Swapping residues on an antibody against a PrcB family protein

The target is a Protease complex subunit PrcB family protein from a Gammaproteobacteria bacterium: MKTHIQTVFLNIFFSCLLFTGGCSANNIAGNIAVRSHYSSQQCSIDKASVRLINNKNELETLITRSRRTVLSDSSVALPEIDFTKNRALLIALGNKSSAGYNIKLNADRAEIRDQKLMLPVDIISPDKGGFQAQVITSPCVIISFTKGAYTRIIVNEALDNVTL
The starting antibody, heavy chain then light chain, each numbered sequentially, is the first reference: VH: QVQLQQWGAGLLKPSETLSLTCAVYGGELDGPLFSWIRQPPGKGLEWIGEILIEFSNGYNPSLKSRVTISVDTSKNQFSLKLSSVTAADTAVYYCARLEVKKFSLIFDNWGQGTLVTVSS VL: DVVMTQSPLSLPVTPGEPASISCRSSQSLQQANGLIKLDWYLQKPGQSPQLLIYLAKKKHSGVPDRFSGSGSGTDFTLKISRVEAEDVGVYYCMQDGTNVVTFGQGTKVEIK

The predicted pose of the binder on its target:
Amino acid sequence: MKTHIQTVFLNIFFSCLLFTGGCSANNIAGNIAVRSHYSSQQCSIDKASVRLINNKNELETLITRSRRTVLSDSSVALPEIDFTKNRALLIALGNKSSAGYNIKLNADRAEIRDQKLMLPVDIISPDKGGFQAQVITSPCVIISFTKGAYTRIIVNEALDNVTL
Amino acid sequence: QVQLQQWGAGLLKPSETLSLTCAVYGGELDGPLFSWIRQPPGKGLEWIGEILIEFSNGYNPSLKSRVTISVDTSKNQFSLKLSSVTAADTAVYYCARLEVKKFSLIFDNWGQGTLVTVSS
Amino acid sequence: DVVMTQSPLSLPVTPGEPASISCRSSQSLQQANGLIKLDWYLQKPGQSPQLLIYLAKKKHSGVPDRFSGSGSGTDFTLKISRVEAEDVGVYYCMQDGTNVVTFGQGTKVEIK
Repeated sequence: MKTHIQTVFLNIFFSCLLFTGGCSANNIAGNIAVRSHYSSQQCSIDKASVRLINNKNELETLITRSRRTVLSDSSVALPEIDFTKNRALLIALGNKSSAGYNIKLNADRAEIRDQKLMLPVDIISPDKGGFQAQVITSPCVIISFTKGAYTRIIVNEALDNVTL
Repeated sequence: QVQLQQWGAGLLKPSETLSLTCAVYGGELDGPLFSWIRQPPGKGLEWIGEILIEFSNGYNPSLKSRVTISVDTSKNQFSLKLSSVTAADTAVYYCARLEVKKFSLIFDNWGQGTLVTVSS
Repeated sequence: DVVMTQSPLSLPVTPGEPASISCRSSQSLQQANGLIKLDWYLQKPGQSPQLLIYLAKKKHSGVPDRFSGSGSGTDFTLKISRVEAEDVGVYYCMQDGTNVVTFGQGTKVEIK
């Protein structure tokens, strides 16, 4: 998989350089796989936040704390993320006064633009004029993405970005 | 082998602000939860609150209006502030680290404790 | 908040004899998946607390076999099969099944 991706990038890069210096070759992003591993409407994180998860201990701590109050019949195993090949991110919206807020990936791939990883993250808000349950929520998601040639992670305009 | 060492003023007057600092040695701040717990003389343990580094605090509701827990990641330290103290706040104060163990959060490392006395 | 109630609060013991400490919670600490968010800590004289038992029944690394935990729902027990002099101190149950951590009042175990 990695070898095929590297070959494609190399060929595109060489082709663009032959036509113009500084052409769109620098704008052809890497094809970085993105996955969602954990999502909850009740993460007990009261402020909007974005944070790298650096290792298995951090991942397990964040999920175990998020599940502290869970009384449902949930036996979902903790996700396995190979941190030698991937990075992981916690994205939290903070406390919300109603249902209808969510965090979703709109694609399973992300692009690199000028050393910035552009994550395909949408923040969903309740519909205008619709009926929503009036309950306090604290939505969050944990996603992973392959390591690559980027030094910044761009999550969403409504949230802070991450510098590596 | 992670170690927690704590310090701060041990004698306060009523209405002052208690301020304690806890430093982490032999490990990193990133990942685990950190808490403050206190123990009035001759009494049991009382959880004050926790900080999930750079995300969120959780506080004991009985103290919430007076408590702030904060972190300084550049110094590998976290701190407790408790405003408007009274004699009832006299206690040994511990910092502690929460670690995950088989889907549970446990206090696996504790500071040495700091006695804070509030004069009557 | 979950109220944790220990009994007895004072437990004088003779070395070599068993000891038993009860802890009761004001609401169930048992999740549907079978996890029980109840831990036991020992604070020896002049020391910070140390973990003995987690998830109601699991011994922490290095804890002697004479210590055992049991219980479910709202009722939990810590047992010491044969008390030794090094076992003196205050034993606390603790719950971590809510966003507010709470401890029992403590049970002081002493040799007499």
Every structure and every effect on binding described here comes from a prediction model, not from a laboratory test.

Heavy-chain Leu33, in CDR-H1, rests against the target's Arg65, on a helix. What does L33R do there? The mutant is a far poorer predicted binder, and the reference stays as it is. The model finds no reliable placement for the new arginine. A likely reason is charge: a positive side chain now faces a positive one.

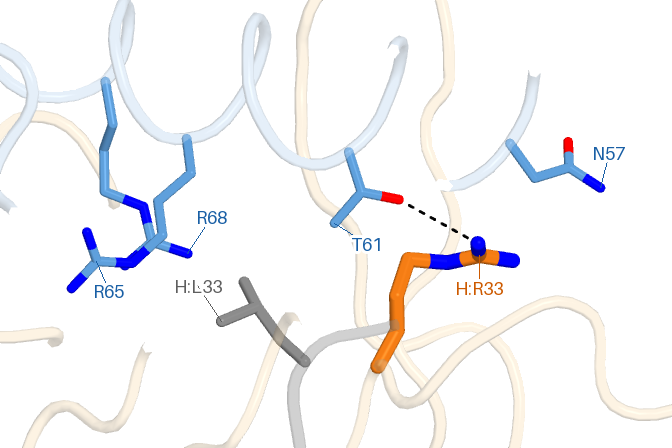
Heavy-chain L33R, with the old side chain in gray, the new one in orange and target residues Asn57, Thr61, Arg65 and Arg68 in blue. Each close-up shows one of several predicted models, with close polar atoms joined by dashes; a bond that most other predictions lack is treated as absent in the text.

What if the same leucine, with the same contact to target Arg65, becomes a small polar residue, L33N? Again the prediction is a far poorer binder, so the swap is dropped. Asn33 only grazes Arg65, and the binder shifts. Heavy-chain Glu54 gains a salt bridge with target Arg51, but heavy-chain Leu52 loses Ile45 and Leu62. Asparagine probably offers too little greasy surface here.

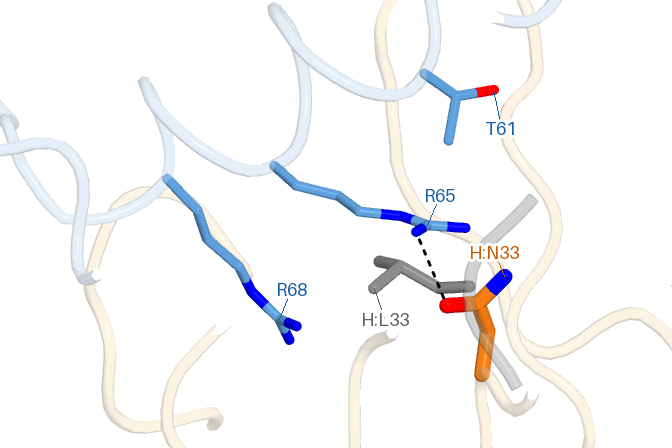
Heavy-chain L33N beside target residues Thr61, Arg65 and Arg68.

Heavy-chain Val100, in CDR-H3, lies against Glu60 and Thr61 of the target. Could V100R make use of that acidic neighbor? It does form a salt bridge with Glu60 and touches Thr64, yet this mutant is a poorer predicted binder and the reference is unchanged. Contacts elsewhere disappear, including the salt bridge between light-chain Asp96 and target Arg68. Perhaps the much larger side chain costs more than its new charge pair returns.

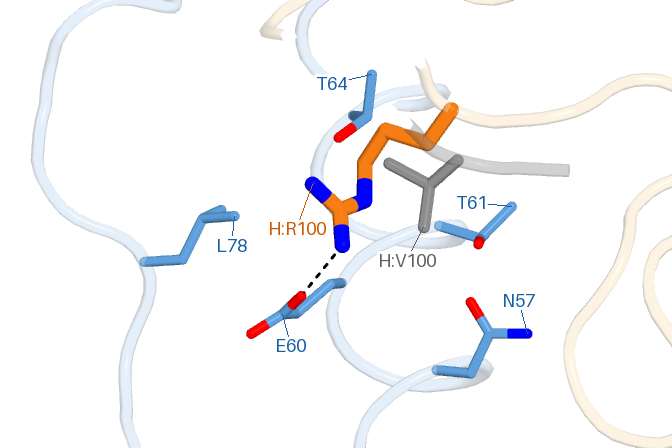
Heavy-chain V100R with target residues Asn57, Glu60, Thr61, Thr64 and Leu78.

Light-chain Asn33, in CDR-L1, has only slight contact with the target's Ser72, Asp73 and Ser74. Does a greasy residue do more, as in N33L? Predicted binding is about the same, and the reference is kept. Leu33 makes slight contact with Val76 instead, while light-chain Gln31 loses its hydrogen bond to the backbone of target Val70. A side chain that touches so little probably has little to give or lose.

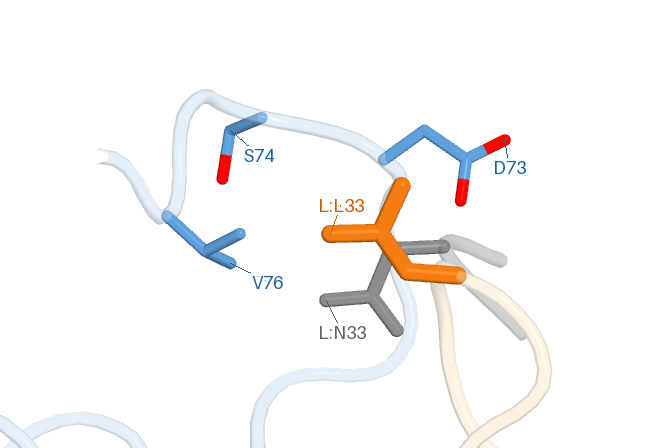
Light-chain N33L near target residues Asp73, Ser74 and Val76.

Three CDR-H2 residues change together in E50D + L52I + N57H. In the reference, heavy-chain Glu50 forms salt bridges with target Arg65 and Arg68, Leu52 lies against Ile45, Leu62 and Arg65, and Asn57 grazes Asp46. How does the trio fare? It is a poorer predicted binder and is not kept. Asp50 holds both salt bridges and His57 reaches Lys47, but Ile52 loses Ile45, and light-chain Asp96 loses its salt bridge with Arg68. Those losses may explain the result, though the three swaps cannot be told apart.

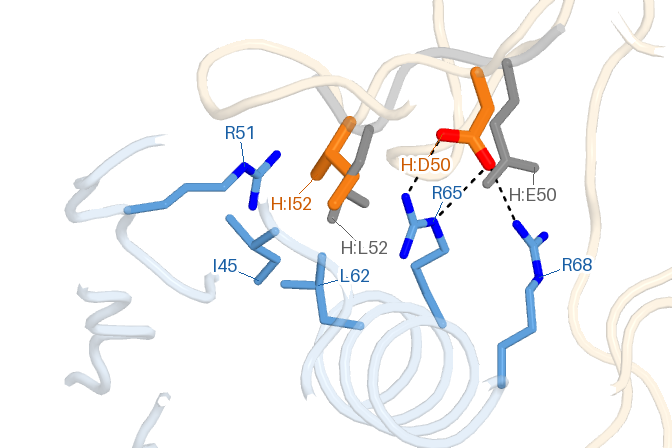
Heavy-chain E50D and L52I with target residues Ile45, Arg51, Leu62, Arg65 and Arg68.

Heavy-chain Leu105, in CDR-H3, sits against Thr64 and Arg65 on the target's helix. Will L105H serve as well? As a predicted binder it is far poorer, and the leucine stays. No trustworthy position emerges for His105. Histidine is more polar than leucine, which may suit this contact badly.

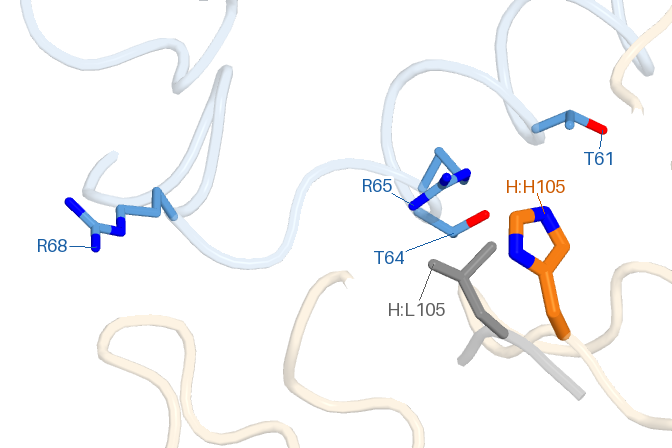
Heavy-chain L105H with target residues Thr61, Thr64, Arg65 and Arg68.

Next comes F55Q + F103E + L105D, all on the heavy chain. Phe55 lies against target residues Ile45, Ser49, Val50, Arg51 and Leu90, Phe103 against Leu78, and Leu105 against Thr64 and Arg65. Can polar and acidic side chains replace them? The model expects a far poorer binder, and the reference stands. The binder settles in a different pose: Asp105 forms salt bridges with Arg65 and Arg68, while Gln55 only brushes Glu58 and Glu103 only brushes Arg68. Losing two aromatic side chains and a leucine probably outweighs the added charge pairs, but no single swap can be blamed.

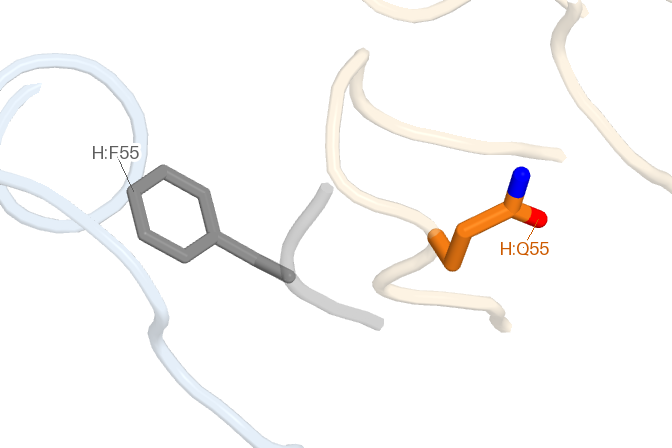
Heavy-chain F55Q, with the old binder laid onto the new pose and no target residue close enough to be drawn.

Back at heavy-chain Leu33, against target Arg65: does the shape of a greasy side chain matter, as tested by L33I? Hardly, since the mutant is predicted to bind about as well as the reference, which stays. Ile33 keeps Arg65 and adds Thr61. The two side chains are alike in size and greasiness, which fits the even result.

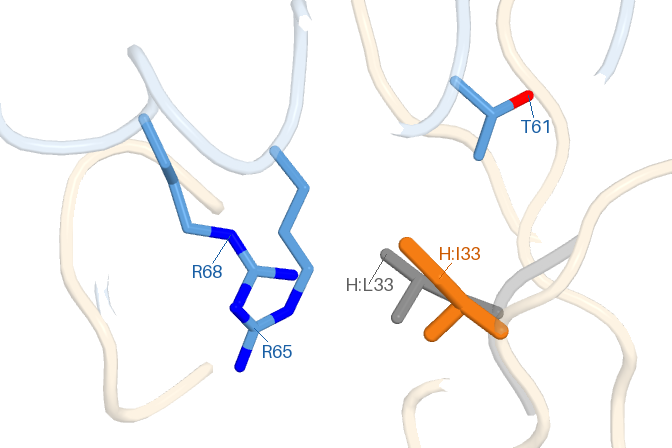
Heavy-chain L33I with target residues Thr61, Arg65 and Arg68.

What of L33Y + L105I on the heavy chain plus T98E on the light chain? Leu33 touches target Arg65, Leu105 touches Thr64 and Arg65, and Thr98, in CDR-L3, only skims Arg68 and Thr69. Together the swaps give a far poorer predicted binder, and none is kept. None of the three new side chains is placed with confidence, so the contacts do not show which one does the harm.

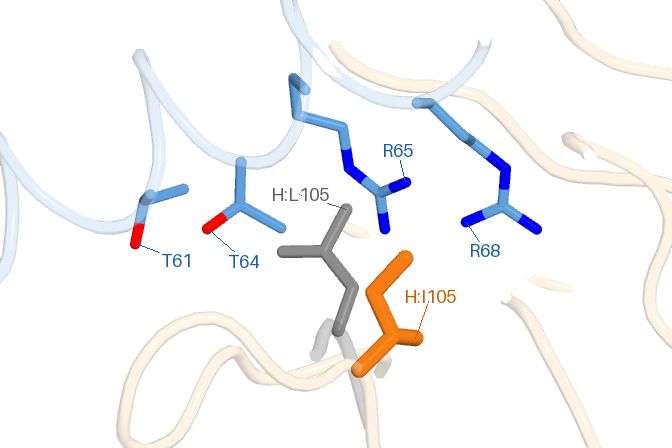
Heavy-chain L105I with target residues Thr61, Thr64, Arg65 and Arg68.

How does the heavy chain tolerate G31N + E50L + S56V? Gly31 just reaches target Glu58, Glu50 holds salt bridges with Arg65 and Arg68, and Ser56 touches Ile45 and hydrogen-bonds to Asp46. This mutant, too, is a far poorer predicted binder, leaving the reference in place. The new residues have no dependable positions. Leucine cannot pair with the two arginines as glutamate does, a plausible part of the loss, but the swaps are not separated.

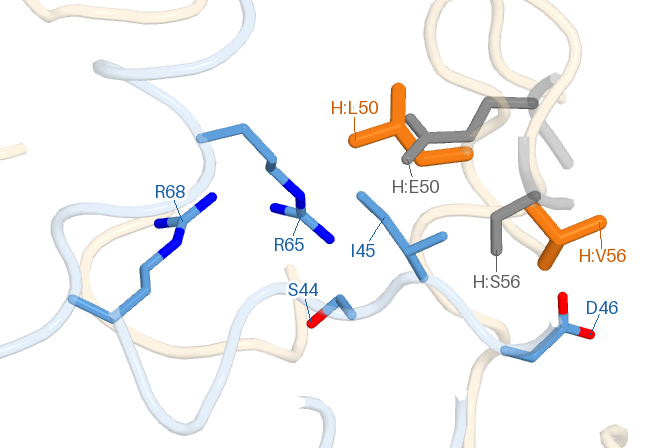
Heavy-chain E50L and S56V with target residues Ser44, Ile45, Asp46, Arg65 and Arg68.

Can larger side chains fill more space in V100L + S104L on the heavy chain with Q31W on the light chain? Val100 lies against target Glu60 and Thr61, Ser104 grazes Thr64, and Gln31 hydrogen-bonds to the backbone of Val70. Predicted binding is far poorer, and the reference holds. With no reliable placement for any of the three, the contacts offer no explanation.

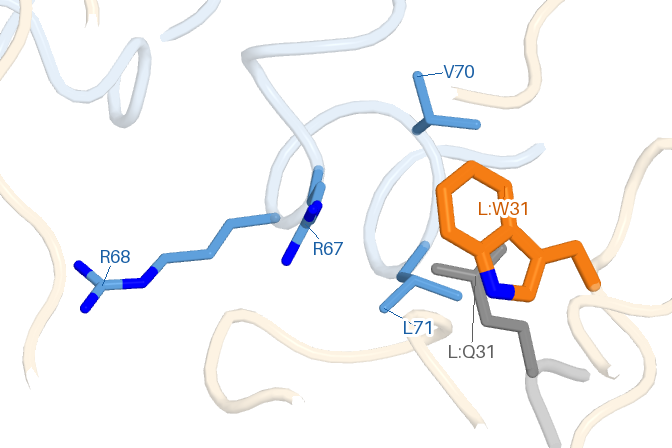
Light-chain Q31W with target residues Arg67, Arg68, Val70 and Leu71.

Heavy-chain Ser56, in CDR-H2, touches the target's Ile45 and hydrogen-bonds to Asp46, both in a loop. What does the long, positive side chain of S56R do? This mutant is a better predicted binder: S56R is carried forward and becomes part of the new reference. Arg56 forms a salt bridge with Asp46, a hydrogen bond to Asn95, and backbone hydrogen bonds to Ser44 and Arg65. The binder shifts, and heavy-chain Asp30 and Glu54 both gain salt bridges with target Arg51. Pairing opposite charges at Asp46 is a likely contributor.

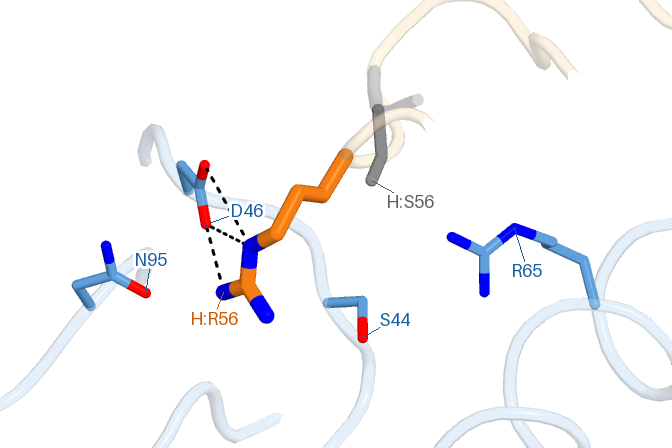
Heavy-chain S56R with target residues Ser44, Asp46, Arg65 and Asn95, the old binder laid onto the new pose.

In this new reference, heavy-chain Leu33 only grazes target Thr61 and Arg65, light-chain Ala32 rests against Ser74, and light-chain Asn99 hydrogen-bonds backbone to backbone with Arg68 and lies against it. What follows from L33I + A32S + N99S? The trio is a better predicted binder, so all three swaps join S56R in the reference. Ile33 rests against Thr61, Ser32 hydrogen-bonds to Asp73, and Ser99 keeps its backbone hydrogen bond and its contact with Arg68. The added polar contact at Asp73 may help, but the gain belongs to the trio, not to any one swap.

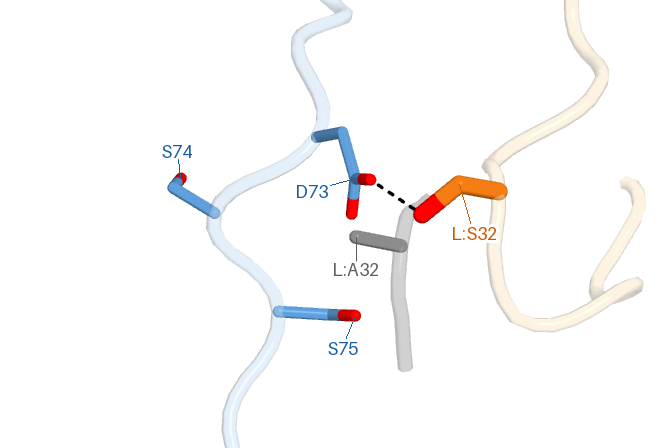
Light-chain A32S with target residues Asp73, Ser74 and Ser75.

Now R56N + L105R on the heavy chain meets L29D on the light chain. Arg56 holds its salt bridge with target Asp46 and its backbone hydrogen bonds to Ser44 and Arg65; Leu105 grazes Thr64 and Arg68, and Leu29 grazes Leu71. Does the interface absorb the changes? The result is a far poorer predicted binder, and the reference is retained. No new side chain is confidently placed. Asparagine has no charge to offer Asp46, which may contribute, though the swaps came together.

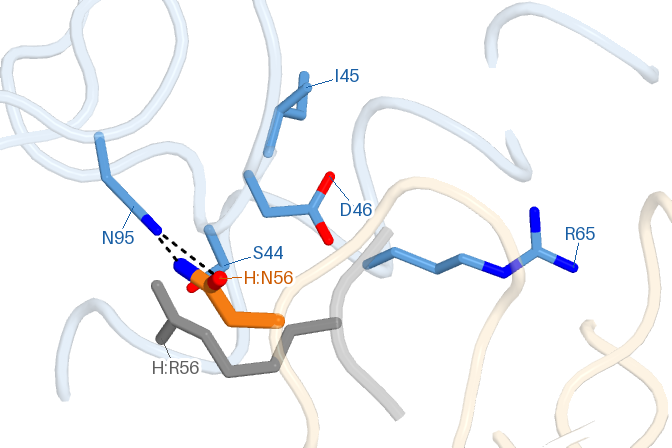
Heavy-chain R56N with target residues Ser44, Ile45, Asp46, Arg65 and Asn95.

Heavy-chain Glu50 still forms salt bridges with target Arg65 and Arg68. Can an uncharged side chain of similar length stand in, as in E50M? Alone, this swap makes a far poorer predicted binder, and Glu50 stays. Met50 touches Arg68, and heavy-chain Gly31 gains a backbone hydrogen bond to Arg65, but both salt bridges are gone. Losing the negative charge between two arginines is the likely cause.

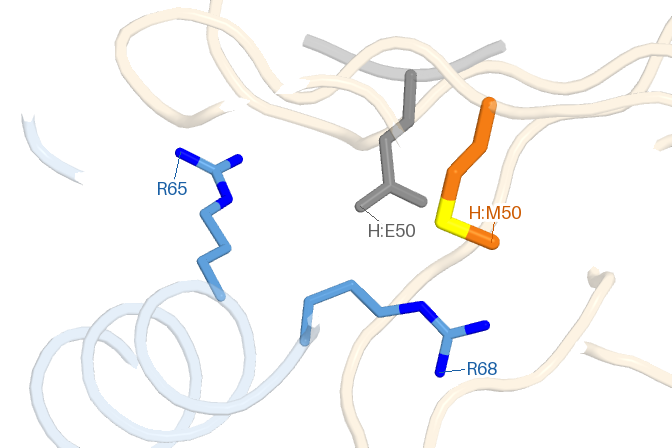
Heavy-chain E50M with target residues Arg65 and Arg68.

The overall best design therefore carries S56R and L33I on the heavy chain, and A32S and N99S on the light chain. It is a far better predicted binder than the starting antibody: VH: QVQLQQWGAGLLKPSETLSLTCAVYGGELDGPIFSWIRQPPGKGLEWIGEILIEFRNGYNPSLKSRVTISVDTSKNQFSLKLSSVTAADTAVYYCARLEVKKFSLIFDNWGQGTLVTVSS VL: DVVMTQSPLSLPVTPGEPASISCRSSQSLQQSNGLIKLDWYLQKPGQSPQLLIYLAKKKHSGVPDRFSGSGSGTDFTLKISRVEAEDVGVYYCMQDGTSVVTFGQGTKVEIK

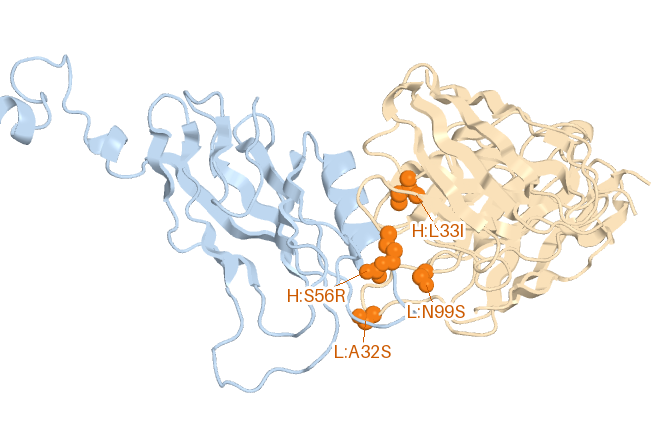
The whole final complex, target in pale blue and binder in pale orange, with the side chains that differ from the start as orange spheres.

What does this target want from a binder? The predictions favor matching its charges. Heavy-chain 50 should keep a glutamate facing target Arg65 and Arg68: methionine alone is costly, and aspartate, though it keeps both salt bridges, came in a poorer trio. Heavy-chain 56 favors arginine, which reaches Asp46. Heavy-chain Asp30 and Glu54, which pair with Arg51 in the final model, look worth keeping, though neither was tested.

Between the charges, the predictions favor greasy contacts. Heavy-chain 33 accepts leucine or isoleucine, but not arginine or asparagine. Heavy-chain 105 favors leucine over histidine; other replacements there failed only in company. Heavy-chain 100 favors valine over arginine, even with Glu60 in reach. Phe55 and Phe103 make broad contacts in the final model and are best left alone, although their only test changed both at once, along with Leu105.

On the light chain, small polar residues at 32 and 99 are a reasonable but unproven choice, since they arrived together with L33I. Position 33 there seems to matter little. The main things to avoid are removing the acid at heavy-chain 50, putting a positive charge at heavy-chain 33, and trading greasy contacts for polar ones on the strength of a single new salt bridge.